Student: The target is a bacterial DUF1579 domain-containing protein: MPQFSATRDANTPNDGRADFDPLFGRWNVHHRRLQKRLEGDTNWDEFSGVSEMRPLMDGLGNVDDNLLELPSGTYRAVTLRTFDPATKLWSIWWIDGRNPSVIDVPVRGAFKDGVGIFASEDTFNGRPIIVHYIWSEITANTARWQQAFSPDDGKTWEFNWDMRFTRAD

The starting nanobody, numbered sequentially, is: EVQLVESGGGLVQPGGSLTLSCAASGFTVSTWNMAWYRQAPGKKRELVAGIDPKGRLYYMDSVKGRFTISRDNAKNSVYLQMNSLRAEDTAVYYCATFNRHAPDDDNVWGQGTLVTVSS

Modelled complex:
Amino acid sequence: MPQFSATRDANTPNDGRADFDPLFGRWNVHHRRLQKRLEGDTNWDEFSGVSEMRPLMDGLGNVDDNLLELPSGTYRAVTLRTFDPATKLWSIWWIDGRNPSVIDVPVRGAFKDGVGIFASEDTFNGRPIIVHYIWSEITANTARWQQAFSPDDGKTWEFNWDMRFTRAD
Amino acid sequence: EVQLVESGGGLVQPGGSLTLSCAASGFTVSTWNMAWYRQAPGKKRELVAGIDPKGRLYYMDSVKGRFTISRDNAKNSVYLQMNSLRAEDTAVYYCATFNRHAPDDDNVWGQGTLVTVSS
Repeated sequence: MPQFSATRDANTPNDGRADFDPLFGRWNVHHRRLQKRLEGDTNWDEFSGVSEMRPLMDGLGNVDDNLLELPSGTYRAVTLRTFDPATKLWSIWWIDGRNPSVIDVPVRGAFKDGVGIFASEDTFNGRPIIVHYIWSEITANTARWQQAFSPDDGKTWEFNWDMRFTRAD
Repeated sequence: EVQLVESGGGLVQPGGSLTLSCAASGFTVSTWNMAWYRQAPGKKRELVAGIDPKGRLYYMDSVKGRFTISRDNAKNSVYLQMNSLRAEDTAVYYCATFNRHAPDDDNVWGQGTLVTVSS
């Protein structure tokens, strides 16, 4: 399989635009996803998936294409990511292939010290929440992604989706 | 108590029109992500149309130009205007909340209203 890479050279700014580069390629993913959010649930679904991440826009963005193998039904989803050189922030959209015409409010953020935290404000059944996407534990052959909700303006957090990546190729 | 009650379903011929209504109680629809879903027999439930607190609209591709979602904040209600109905639109239609980053099981659901498109 061809290796995925973005065009980088000595003149490429060191401003965070390359921070997703270690994630390019093909991955097997182990998912844990909480069955009910913000209700104190302790029951998790576990399932497998695959992900393939490729650079776009000469490295100012990337996309992944995901297969999620839930027991209730397999589906695909896309993540689109873009880097804004003016703010040095990434914007990230999760696009569910079961509703692909819905492209909405992104999470935004950056990496610091190998950990990427990307946030948005939203509602969950009328409750204001903060959403975090968190990338961590990134090596050449592994990575971790988590989602968390805060219903109280960041004072407490429910981690409700965990993805553990192992490189497939 | 949070409740959603749908009405307006019925039997209609192909090419006809129906308006579905969803009356909400226990919360204010203007501050929630609201949607219409449908489920045909033997099929998975699918999102038909949505409206968020900022008034941004969503439609599945097969209903664009035929269906219109709207909200009346004074009546605390959400509507689905369905025009140019086709046999494949036959389903139980549900008013619901929708939640980004979460599965449909977390939504608040109405009881549903049956729409049958048949000659």

All structures and binding outcomes here are computed, not measured.

The first step is R56L. Binder R56, in CDR2, only grazes target D104 and V105. Is predicted binding up, down or flat?

Tutor: Flat. Leucine finds no lasting contact. Binder R100 gains packing against target V105 but loses its salt bridge to D104, and some hydrogen bonds to target N125 disappear. The starting design remains the baseline.

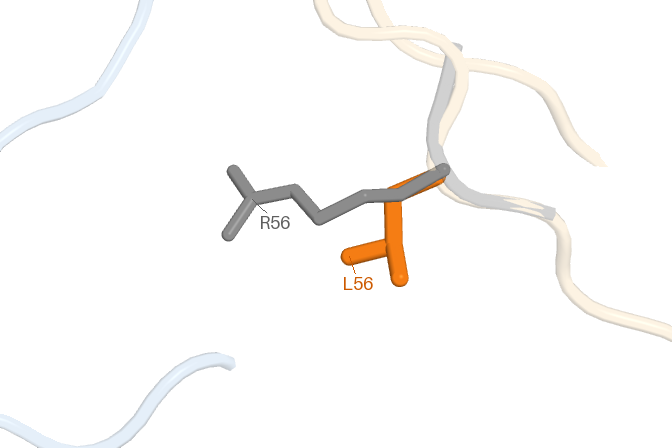
R56L, with the old side chain gray and the new one orange; target residues, blue in close-ups, are too distant to appear here. These views use one predicted model apiece and draw its polar contacts as dashes; the text follows the consensus of the predictions, so the two can differ.

Student: Binder R100, in CDR3, forms salt bridges with target D104 and D122. Suppose R100K is introduced. What happens to binding?

Tutor: It is predicted to weaken, and the complex cannot be modelled reliably. Lysine keeps the charge, so charge alone seems insufficient. Arginine stays.

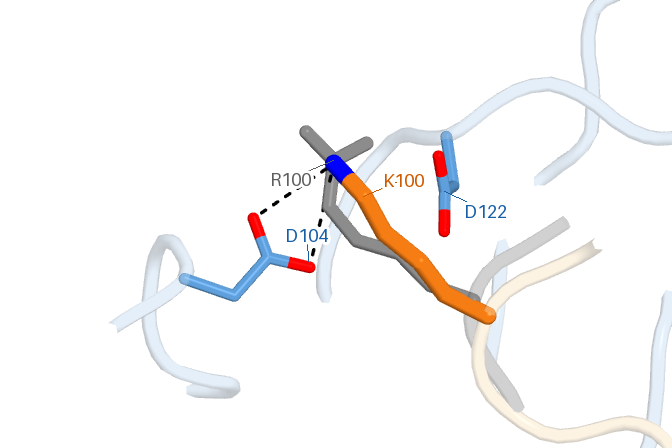
R100K beside target D104 and D122.

Student: Binder N33, in CDR1, brushes target D122 and T123. Would N33K mature affinity?

Tutor: No, predicted affinity stays flat. Lysine forms salt bridges with target D104 and D122, while binder D61 loses its hydrogen bond to target S101. The cost of stripping water from the charges may offset their pairing. The edit is dropped.

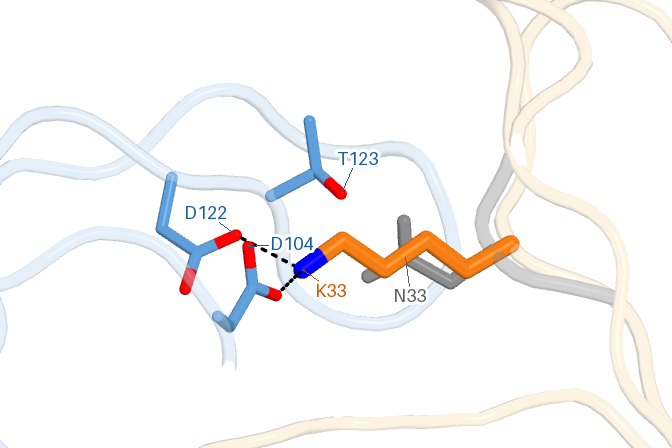
N33K with target D104, D122 and T123.

Student: Binder D52, in CDR2, has no stable target partner. Would I regret ordering D52I?

Tutor: Not really; predicted binding is unchanged. Isoleucine just reaches target D104. Binder Y58 gains packing and a hydrogen bond there, but bonds to target S101 and N125 are lost, perhaps an even trade. The baseline stands.

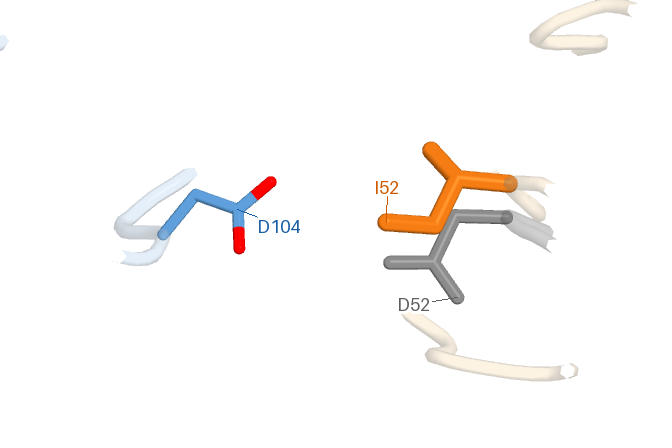
D52I near target D104.

Student: Binder W32 rests against target N125 and G126, and binder N33 still skims D122 and T123. Is binding preserved with W32Y+N33H?

Tutor: Preserved and improved, in the prediction. Tyrosine keeps the packing and adds a hydrogen bond to the target's N125 backbone. Histidine hydrogen-bonds to target D122 and T123, though binder T97 loses its bond to N125. The new polar contacts plausibly help, but neither edit can be credited alone. Both enter the baseline.

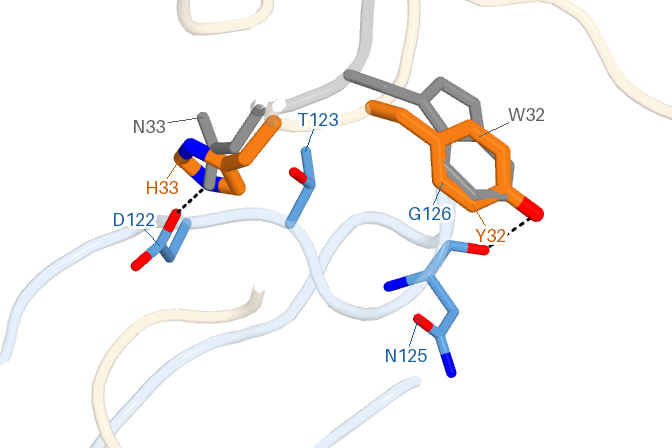
W32Y+N33H with target D122, T123, N125 and G126.

Student: In CDR3, T97 lightly touches target N125, while R100 lies against target D104 and salt-bridges to D122. Is the binder worse than the baseline after T97I+R100M?

Tutor: Yes, it is predicted to bind worse. Isoleucine packs against target N125, and methionine against D104 and D122 without a salt bridge. The binder shifts, making some new contacts but losing the hydrogen bonds from its Y32 to target N125 and its H33 to target D122. Either edit could be responsible, and neither is kept.

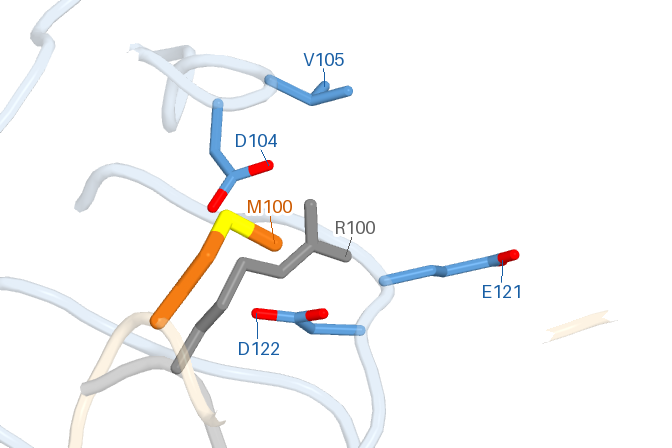
R100M with target D104, V105, E121 and D122.

Student: H33N+R100T replaces the histidine bonded to target D122 and T123 and the arginine paired with D122. Up, down or flat?

Tutor: Sharply down, by prediction, with no dependable placement of the binder. Removing both partners of target D122 may be the cause, though their effects cannot be separated. The baseline is unchanged.

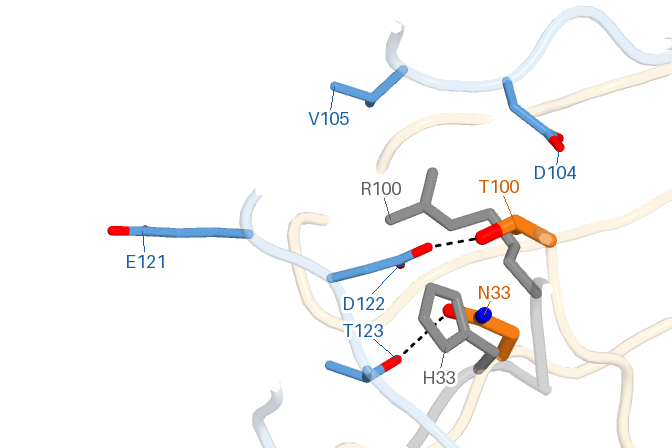
H33N+R100T with target D104, V105, E121, D122 and T123.

Student: Binder H101, in CDR3, nestles against target V131, Y133 and F149. It hydrogen-bonds to Y133 and, through its backbone, to Q147. What would H101R do?

Tutor: It is expected to weaken binding greatly, and no reliable pose emerges. A compact ring that can hydrogen-bond probably suits this largely hydrophobic patch better than a long, charged chain. Histidine stays.

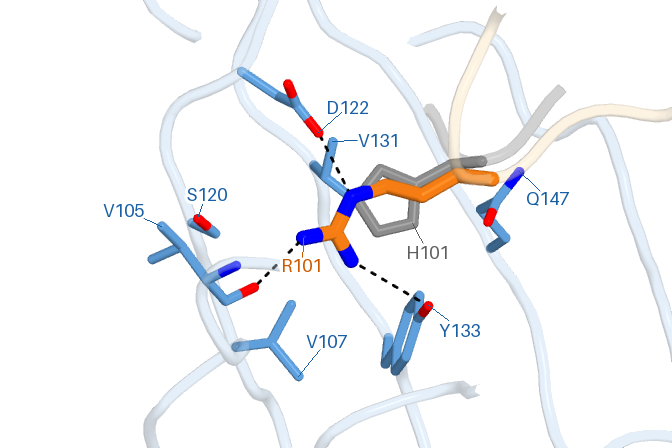
H101R amid target residues including V131, Y133 and Q147.

Student: Binder R100 still contacts target D104 and D122. Would R100Y count as affinity-maturing?

Tutor: No, it severely erodes predicted affinity and is dropped. Tyrosine cannot make the salt bridge to target D122, but the modelled complex is too uncertain to show whether that or poor fit is the problem.

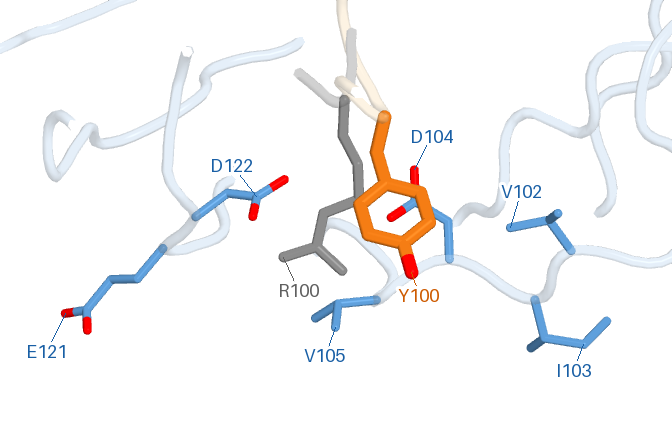
R100Y with target V102, I103, D104 and D122 among its neighbours.

Student: The binder's N99, in CDR3, sits against target F124 and hydrogen-bonds to both the backbone and side chain of N125. Is N99I an order I'd regret?

Tutor: Probably; predicted binding gets much worse, with no trustworthy bound arrangement. Isoleucine's side chain cannot form those hydrogen bonds, which likely anchor the loop. Asparagine stays.

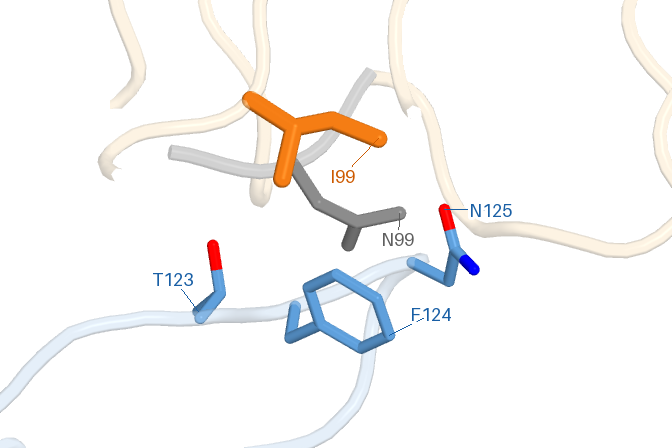
Binder N99I with target T123, F124 and N125.

Student: Binder Y32 covers target N125 and G126 and bonds to the N125 backbone. Does binding survive Y32S?

Tutor: It survives and is predicted to improve. Serine hydrogen-bonds to the target's G126 backbone. The backbone of binder T31 now bonds to target T123, which binder H33 releases, and binder T97 regains its bond to target N125. A smaller side chain may let CDR1 settle more comfortably against this target loop. Y32S joins the baseline.

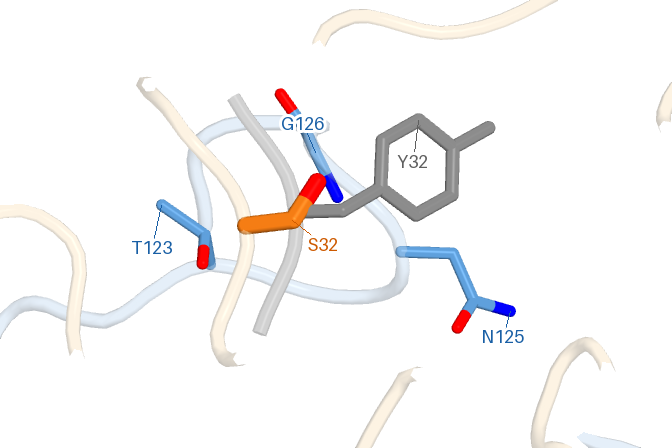
Y32S with target T123, N125 and G126.

Student: Binder F27, in CDR1, makes only glancing contact with target N125. Does F27Y make a worse binder than the baseline?

Tutor: Yes, modelled binding is worse. Tyrosine leans on target G126, and the backbone bond from binder T31 to target T123 is lost. The added hydroxyl may nudge CDR1 out of position. Phenylalanine stays.

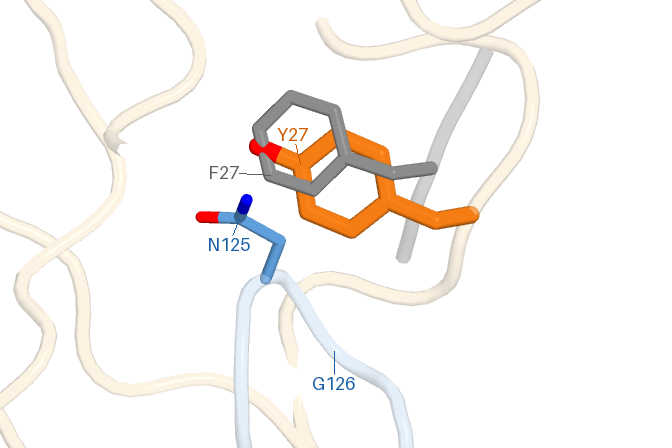
F27Y with target N125 and G126.

Student: In this baseline, binder R100 salt-bridges to target D104 and D122. With R100Y here, is binding up, down or flat?

Tutor: Up, in the prediction, and the edit is kept. Tyrosine lies along target V102, I103 and D104, apparently replacing charge pairing with broad ring packing. The baseline in which this edit fares so badly differs only in having Y32 instead of S32. Perhaps serine lets the binder sit in a way that accommodates the ring, although the contacts do not establish how.

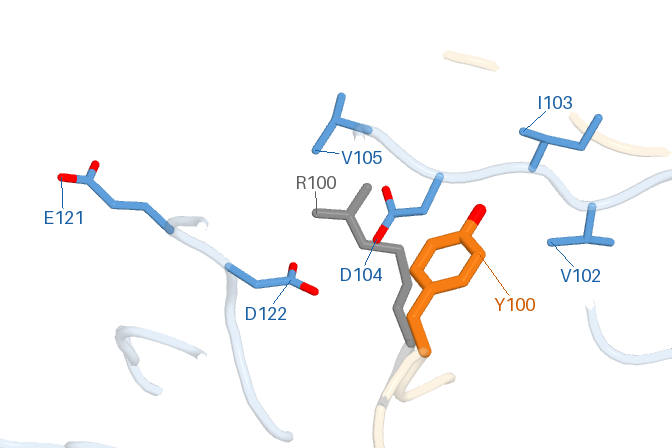
R100Y alongside target V102, I103, D104, V105, E121 and D122.

Student: Binder N99 still engages target F124 and N125, while N107, also in CDR3, hardly reaches N125. Suppose N99Y+N107Y is introduced. What follows?

Tutor: Binding is expected to fall steeply, and the binder's position becomes uncertain. Losing binder N99's hydrogen bonds would fit the N99I result, but N107Y may contribute. Neither is kept.

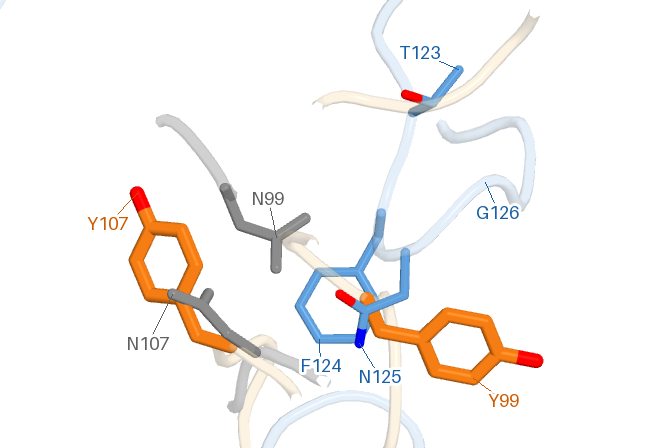
Binder N99Y+N107Y, overlaid on the baseline pose, with target T123, F124, N125 and G126.

Student: Would N99D, replacing that same binder asparagine bonded to target N125, mature affinity?

Tutor: No, predicted affinity drops heavily, with no convincing pose. Aspartate has nearly the same shape, but adds a negative charge and lacks the amide's hydrogen-bond donor. That suggests the amide itself matters, so size alone is not enough. Asparagine stays.

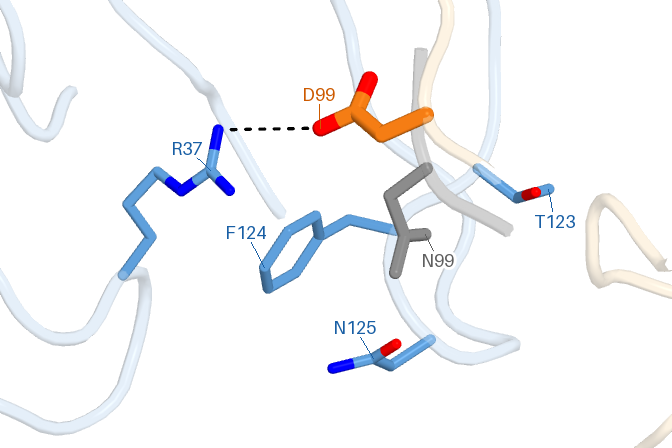
Binder N99D with target R37, T123, F124 and N125.

Student: Which design comes out best overall?

Tutor: The one carrying W32S+N33H+R100Y, predicted to bind far better than the start, with a confidently modelled interface: EVQLVESGGGLVQPGGSLTLSCAASGFTVSTSHMAWYRQAPGKKRELVAGIDPKGRLYYMDSVKGRFTISRDNAKNSVYLQMNSLRAEDTAVYYCATFNYHAPDDDNVWGQGTLVTVSS

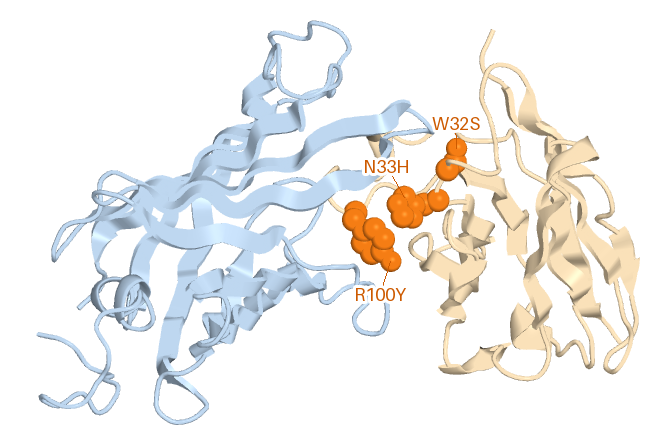
The final complex, with the target pale blue, the binder pale orange and side chains that differ from the start as orange spheres.

Student: So what does this target want from a binder?

Tutor: The predictions favor an interface carried by CDR3. Binder N99 offers a neutral amide to target N125, and binder H101 fits a compact polar ring against target V131, Y133 and F149. Binder D106 also pairs with target R37, though no edit tests it.

In CDR1, they favor a small serine at 32, bonding to the target's G126 backbone, alongside histidine at 33, bonding to target D122. With that serine present, tyrosine at binder position 100 is preferred, lying across target V102 to D104.

They argue against replacing binder N99, even with aspartate, putting arginine at 101 or tyrosine at 27, and combining tyrosines at 32 and 100. Extra salt bridges alone promise no gain, and an edit's value can reverse when another binder loop changes.